What a nanobody needs to bind a bacterial helix-turn-helix protein

An isoleucine on one of the target's helices lies at the heart of this site, with leucines and a phenylalanine nearby and charged residues around the edge. The target is a bacterial helix-turn-helix domain-containing protein, possibly a single domain of it, and the binder is a nanobody. Every structure and outcome here is a computed prediction, and none comes from an assay.

Target sequence: MTAEKLYTQEEAATLLSIAPKTLGDWLRSGKIVGTKIGRKWMITETDLEDFIKKGRVIRQEEPKEEGHGK

Starting nanobody: QVQLVESVGGLVQPGDSLRLSCAASGPNFSKYNIAWFRQVPGKEREFVSHIFPKGLAVYADSVEGRFTISRDSAKRTVYLQMNTLAPEDTAAYYCAALRGFRGPVGDESIYDSWGQGTLVTVSS

The predicted pose of the binder on its target:
């Protein structure tokens, strides 16, 4: 069995160059697939890639915000 | 607004490699997502690859393992290394820029700026 990389909410938000709160909102609404382990959201590498490529959402509203990168 | 200029493409044989570059001018290169798309005449434009400001790279399934996207902040340039080219890779290749990730990377409508396109031909 191959272990798959897991990202925390903070790690994934950094990779996407978005605010952690924005990613948190997406996780809670099901816009991105994640797994809650205890009180923390975790996102597999596969689910992050699927979201990035396909916008695989259970429900649908995309943020309109410009990037937050510095 | 960022301006994008692709390198000259080329005519190659199956199995060959080719590297495209996308040079960005204008402010804030470090804040842009850069993507490559390709289009065969008469078909829809197809997502190829996307690189995030901090270097995360994503690929269409059809090119994963063969193509590599990278960025060089000092040169303000994104590269697409295309290995093991096949006739189905023949297309006009376009780079595109997006400030602020906001939707599926294959959605052309999220991109703010586009290059002029460059033709890559892989003989059959």
């Amino acid at each position: 069995m191959t272990a798959e990389k897991l990202y925390t909410q903070e790690e994934a938000a950094t990779l996407l160059s978005i605010a952690p709160k924005t990613l948190g909102d997406w996780l809670r609404s099901g816009k991105i697939v994640g797994t809650k382990i205890g009180r923390k959201w975790m996102i597999t590498e596969t689910d992050l890639e699927d979201f990035i490529k396909k916008g695989r959402v259970i429900r649908q509203e995309e943020p309109k915000e410009e990037g937050h990168g510095k | 607004q960022v301006q994008l200029v692709e390198s000259v493409g080329g005519l190659v044989q199956p199995g060959d490699s080719l590297r495209l570059s996308c040079a960005a001018s204008g402010p804030n290169f470090s804040k842009y997502n850069i993507a490559w798309f390709r289009q065969v005449p008469g078909k829809e434009r197809e997502f190829v690859s996307h690189i995030f400001p901090k270097g995360l790279a994503v690929y269409a399934d059809s090119v994963e393992g063969r193509f590599t996207i990278s960025r060089d902040s000092a040169k303000r340039t994104v590269y697409l290394q295309m290995n093991t080219l096949a006739p189905e890779d023949t297309a006009a290749y376009y780079c595109a820029a997006l400030r602020g990730f906001r939707g599926p990377v294959g959605d052309e409508s999220i991109y703010d700026s586009w290059g002029q396109g460059t033709l890559v031909t892989v003989s059959s």

Residues are numbered sequentially along each chain, without an antibody numbering scheme. The central isoleucine is target Ile52, which the starting nanobody reaches with its CDR2 and CDR3 loops. Each step edits the nanobody and is compared with the working design, the best so far.

Step 1. What does Leu56Asp do in CDR2? Prediction: It is expected to hurt badly. The leucine rests against target Leu15, whereas the aspartate variant cannot be placed on the target with confidence. A charged carboxylate probably suits this oily surface poorly. The edit is dropped.

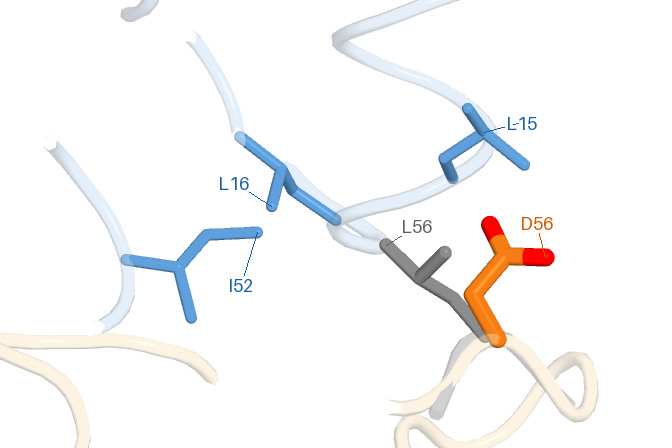
Leu56Asp overlaid on the earlier pose near target Leu15, Leu16 and Ile52, with the old side chain gray, the new one orange and target residues blue. The close-ups each come from a single predicted structure, whose polar contacts are dashed; the text goes by what most predictions agree on, which may be fewer bonds.

Step 2. What happens with Pro53Ser in CDR2 and Phe101Leu in CDR3? Prediction: The modelled interaction gets much weaker. Pro53 touches target Ser17, and Phe101 covers target Leu16, Trp26, Phe51 and Ile52, but the variant has no reliable pose. Losing either the proline's rigidity or the broad aromatic ring could be responsible. Neither edit is kept.

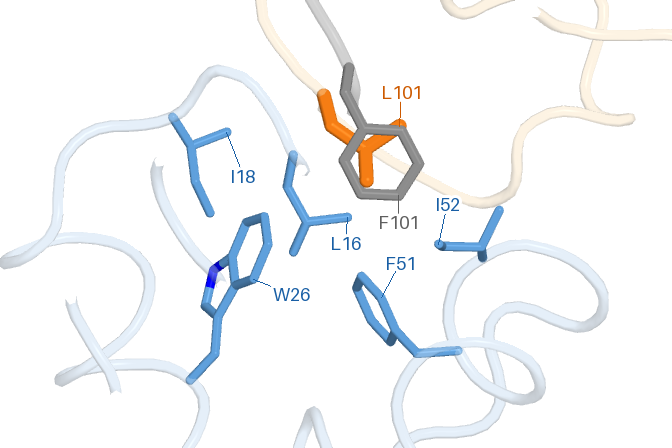
Phe101Leu beside target Leu16, Ile18, Trp26, Phe51 and Ile52.

Step 3. How does Tyr59Phe fare in CDR2? Prediction: It is tolerated, with no real change. Both residues make a backbone hydrogen bond to target Lys53, so the hydroxyl appears dispensable, although the binder's Val58 loses touch with that lysine. The working design stays as it is.

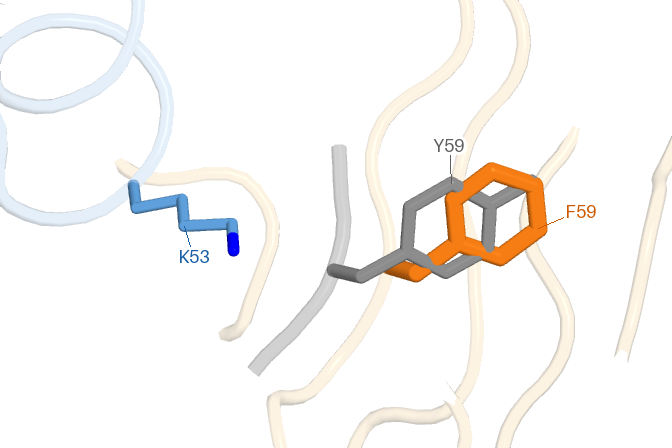
Tyr59Phe beside target Lys53.

Step 4. What comes of pairing Phe52Val and Tyr59Trp in CDR2? Prediction: The pair is damaging. The binder's Phe52 lies against target Leu16 and Ile52, and its Tyr59 bonds to target Lys53, while the variant's placement is uncertain. Valine may be too short or tryptophan too bulky, and this step cannot tell which. Both are set aside.

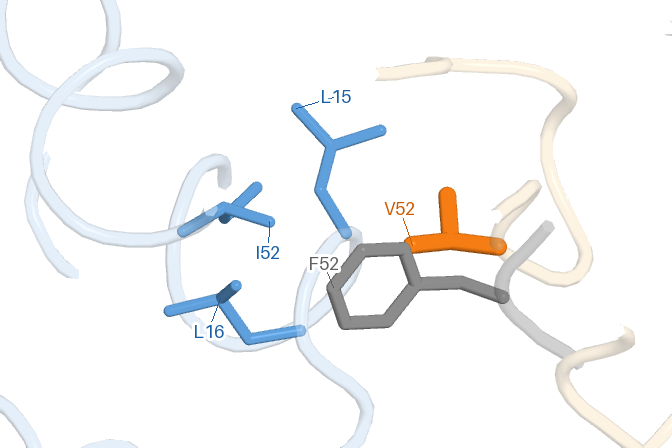
Phe52Val near target Leu15, Leu16 and Ile52.

Step 5. What is the effect of Leu56Phe? Prediction: The modelled interaction stays about the same. The ring keeps the contact with target Leu15 and also reaches target Ile52. There seems to be room for an aromatic group, but the extra nonpolar contact brings no clear gain. Leucine stays.

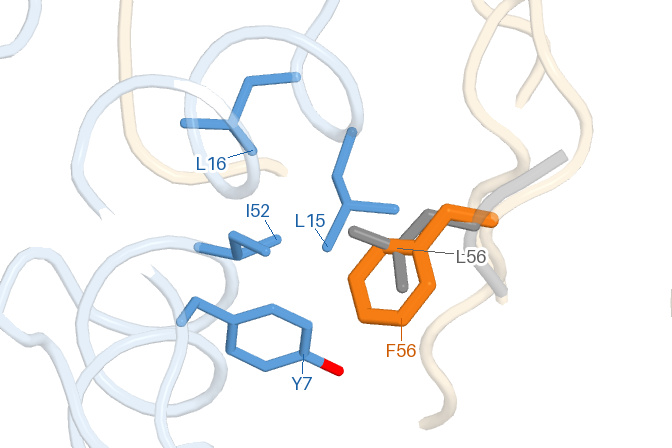
Leu56Phe among target Tyr7, Leu15, Leu16 and Ile52.

Step 6. What follows from Gly100Arg in CDR3? Prediction: It is expected to help. Neither residue holds a steady contact with the target, yet the pose shifts. The binder's Arg102 gains a hydrogen bond between its backbone and that of target Ile58, and its Pro104 meets target Arg56 and Val57. Replacing a flexible glycine may change the loop's preferred shape. Arg100 enters the working design.

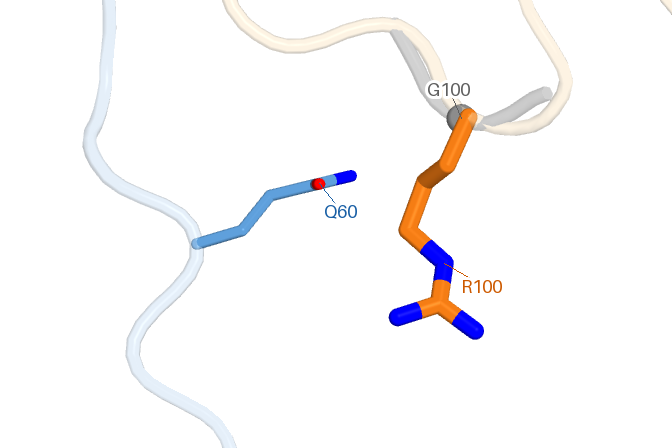
Gly100Arg near target Gln60, with the old binder overlaid on the new pose.

Step 7. How do Leu56Tyr and Tyr59Phe fare together? Prediction: The modelled interaction gets stronger. Leu56 now only grazes target Leu15 and Ile52, whereas tyrosine lies against both, adds target Leu48 and Glu49, and hydrogen-bonds to that glutamate. Phe59 preserves the backbone bond to target Lys53, which gains a salt bridge with the binder's framework Glu64. A ring with a polar tip plausibly suits this boundary between oily and charged surface, though Tyr56 is never tried alone. Both edits are carried forward.

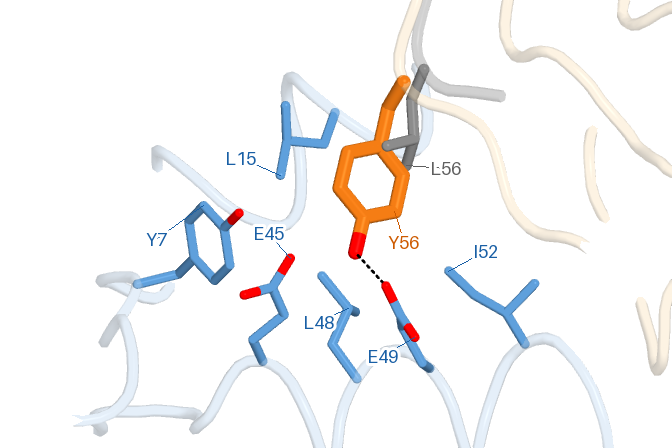
Leu56Tyr among target Tyr7, Leu15, Glu45, Leu48, Glu49 and Ile52.

Step 8. What does Asn33Asp do in CDR1? Prediction: This edit is damaging. Neither side chain has a lasting contact with the target, so the contacts do not explain the loss. Asparagine is retained.

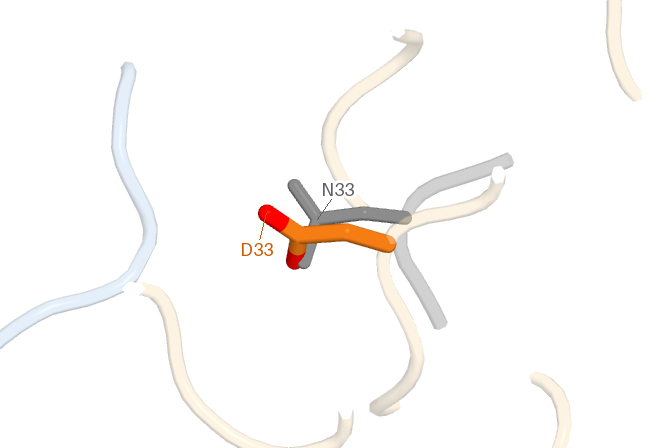
Asn33Asp, with no target residue close enough to draw.

Step 9. What happens with Gly103Pro in CDR3? Prediction: The change is advantageous. Glycine merely brushes target Ile52, Arg56, Val57 and Ile58, while proline settles against target Phe51, Ile52 and Gly55. Its ring supplies nonpolar surface and restricts the backbone, and both may favor this fit. Pro103 joins the working design.

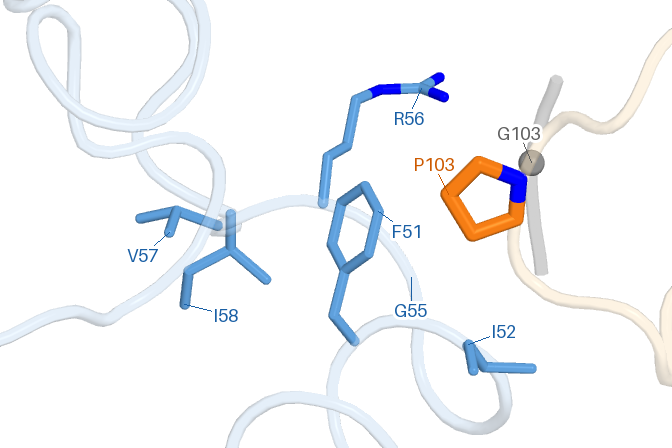
Gly103Pro beside target Phe51, Ile52, Gly55, Arg56, Val57 and Ile58.

Step 10. How does Val105Ala fare in CDR3? Prediction: The modelled interaction gets far weaker. Like valine, alanine touches target Ile52 and hydrogen-bonds to it backbone to backbone. However, the binder's Phe101 loses target Leu16 and Phe51, suggesting that valine's branched side chain helps seat the rest of the loop. Valine stays.

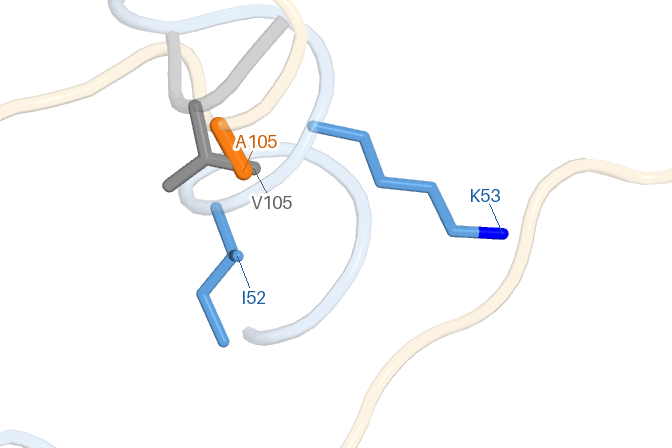
Val105Ala beside target Ile52 and Lys53.

Step 11. What comes of Gly106Arg in CDR3? Prediction: It is tolerated, with no clear gain or loss. Glycine has no steady partner, while arginine leans on target Lys53 and hydrogen-bonds to its backbone. Bringing positive charges together may offset the new contact. The edit is not adopted.

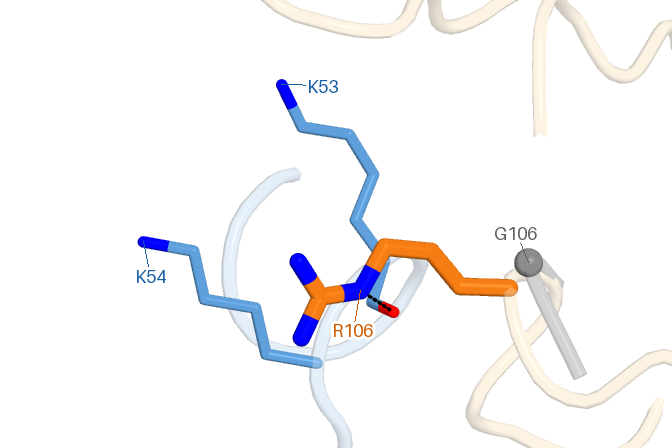
Gly106Arg beside target Lys53 and Lys54.

Step 12. What is the effect of Pro104Ile in CDR3? Prediction: It is expected to hurt severely. Proline sits against target Lys54 and Gly55, and with isoleucine no dependable pose emerges. As both are nonpolar, proline's compact shape or backbone constraint is probably what matters. Pro104 remains.

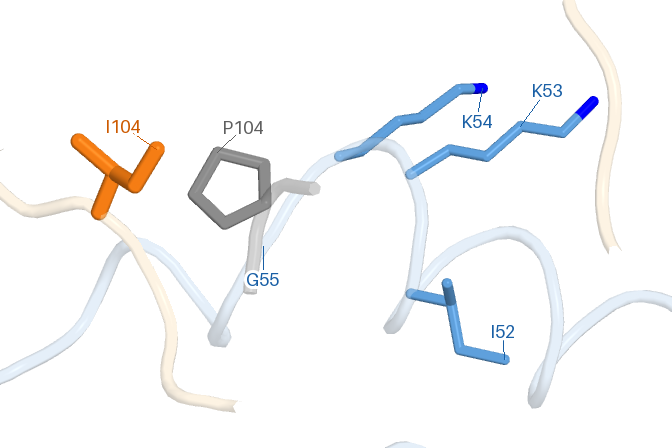
Pro104Ile overlaid on the earlier pose near target Ile52, Lys53, Lys54 and Gly55.

Step 13. What follows from Phe52Trp with Pro103Ala? Prediction: Together they are expected to hurt. Tryptophan keeps target Leu16 and Ile52 and adds a hydrogen bond to the Leu16 backbone, while alanine keeps target Phe51 and Ile52 but loses Gly55. The binder's Tyr56 gains target Leu16 but loses its bond to Glu49. Its Val58 also leaves target Lys53, and its Phe101 leaves target Ile52. Either edit could be unsettling these neighbours, and neither is kept.

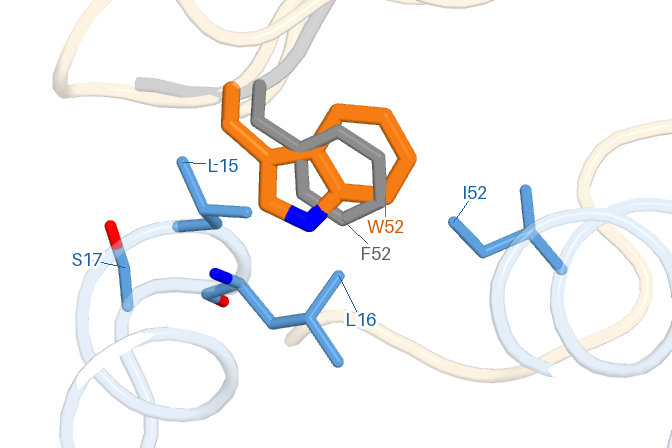
Phe52Trp beside target Leu15, Leu16, Ser17 and Ile52.

Step 14. What does Phe52Gln do? Prediction: It is highly damaging. Phenylalanine spans target Leu16 and Ile52, but glutamine reaches only Leu16. A polar amide is probably a poor cover for this hydrophobic patch, even though the binder's Tyr56 gains a hydrogen bond to target Glu45 and contact with Glu49. Phenylalanine stays.

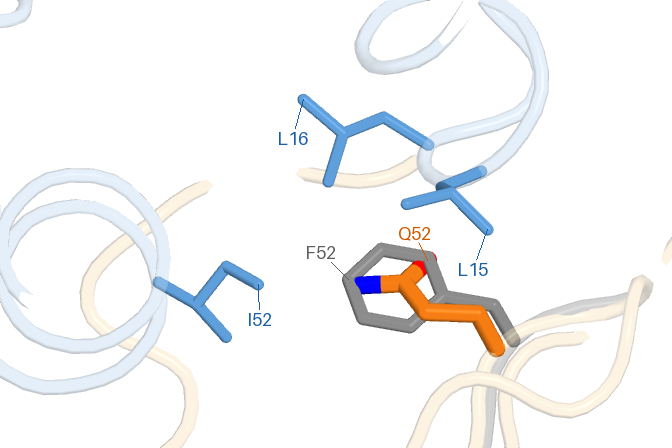
Phe52Gln near target Leu15, Leu16 and Ile52.

Step 15. How does Val58Tyr fare in CDR2? Prediction: The modelled interaction weakens. Valine touches target Glu49, Ile52 and Lys53, and tyrosine gives up Glu49. The hydrogen bonds from binder Tyr56 to target Glu49 and from binder Phe59 to target Lys53 also disappear. The larger ring may push CDR2 out of place, outweighing relief from the binder's Glu64 no longer being near the like-charged Glu49. Valine is retained.

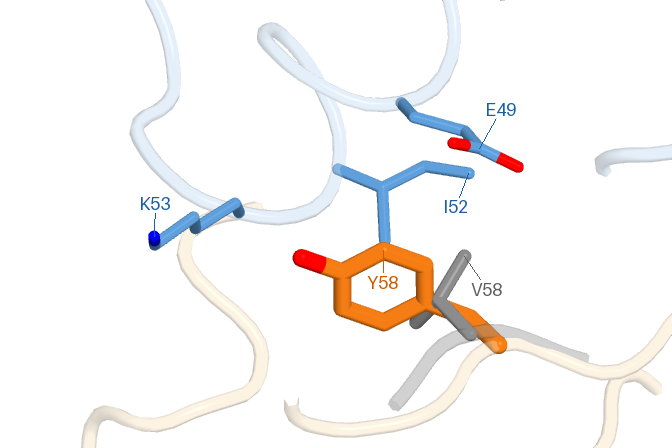
Val58Tyr beside target Glu49, Ile52 and Lys53.

Step 16. What happens with Phe52Glu and Phe101Trp? Prediction: A large loss is expected in binding. Both phenylalanines contact target Leu16 and Ile52, with Phe101 also reaching Trp26 and Phe51, and the variant cannot be positioned reliably. A charge on this oily patch is a plausible cause, but so is crowding by tryptophan. Both edits are discarded.

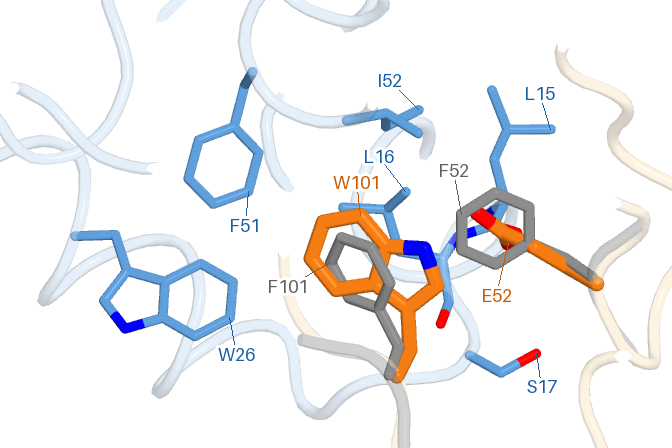
Phe101Trp and Phe52Glu overlaid on the earlier pose near target Leu15, Leu16, Ser17, Trp26, Phe51 and Ile52.

Step 17. What comes of Val105Trp? Prediction: It is expected to hurt greatly. Valine holds target Ile52 through side-chain contact and a backbone hydrogen bond, whereas the tryptophan variant has no trustworthy placement. Taken with the alanine result, this suggests a space that needs filling but has little room to spare. Valine stays.

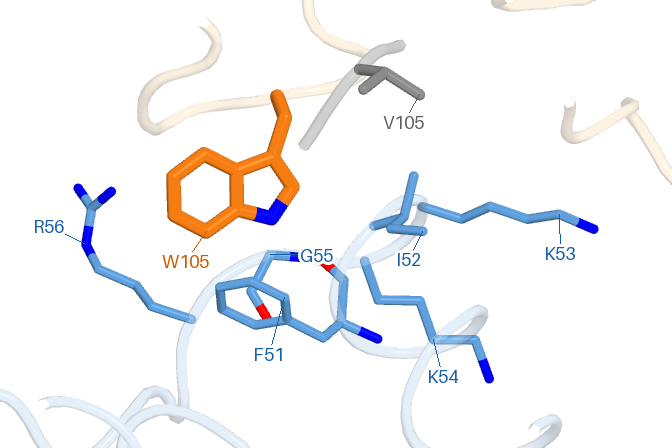
Val105Trp overlaid on the earlier pose near target Phe51, Ile52, Lys53, Lys54, Gly55 and Arg56.

Step 18. What is the effect of Arg100Tyr? Prediction: The edit is advantageous. Like arginine, tyrosine makes no steady target contact, but the binder's Pro103 now also reaches target Val57. The benefit may again come through loop shape, although the contacts explain little of it. Tyr100 is kept.

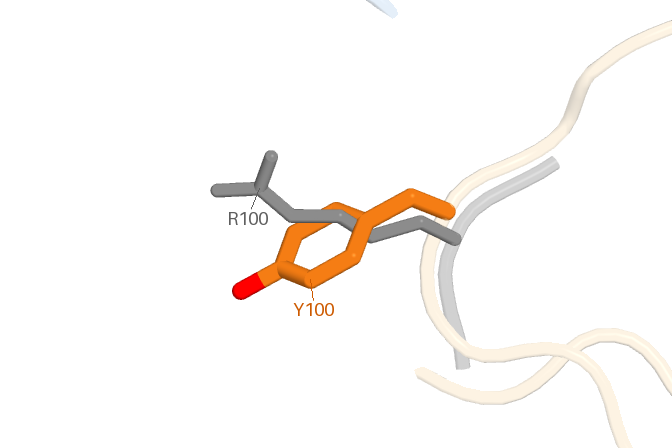
Arg100Tyr, with no target residue close enough to draw.

The best design overall is the one from step 18, carrying Leu56Tyr, Tyr59Phe, Gly100Tyr and Gly103Pro relative to the start. Its modelled interaction is far stronger than the starting one, and its interface is predicted with confidence.

Final nanobody: QVQLVESVGGLVQPGDSLRLSCAASGPNFSKYNIAWFRQVPGKEREFVSHIFPKGYAVFADSVEGRFTISRDSAKRTVYLQMNTLAPEDTAAYYCAALRYFRPPVGDESIYDSWGQGTLVTVSS

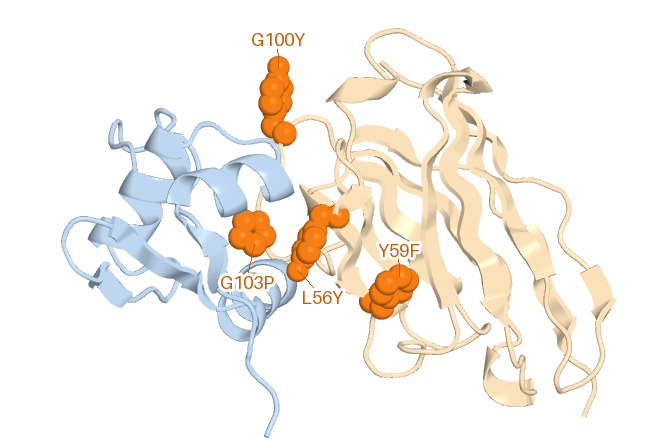
The final complex, with the target pale blue, the binder pale orange and side chains that differ from the start as orange spheres.

The predictions favor a close-fitting nonpolar cover over target Ile52 and the nearby Leu15, Leu16 and Phe51. The binder supplies it with phenylalanines at 52 and 101, although 101 is only ever edited alongside another position, and with medium-sized valines at 58 and 105. At the edge, they favor a design with tyrosine at 56, whose ring meets the target's leucines while it hydrogen-bonds to Glu49. Target Lys53 takes a backbone hydrogen bond from binder position 59, where tyrosine or phenylalanine serves, and a salt bridge from binder Asp61.

In CDR3, the predictions favor prolines at 103 and 104, and tyrosine over arginine or glycine at 100, even without direct contact. They argue against aspartate at 33 or 56, glutamine at 52, a bulky ring at 58 or 105, alanine at 105 and isoleucine at 104. A new contact alone does not ensure stronger predicted binding, and the favored designs keep the surrounding contacts with the hydrophobic patch in place.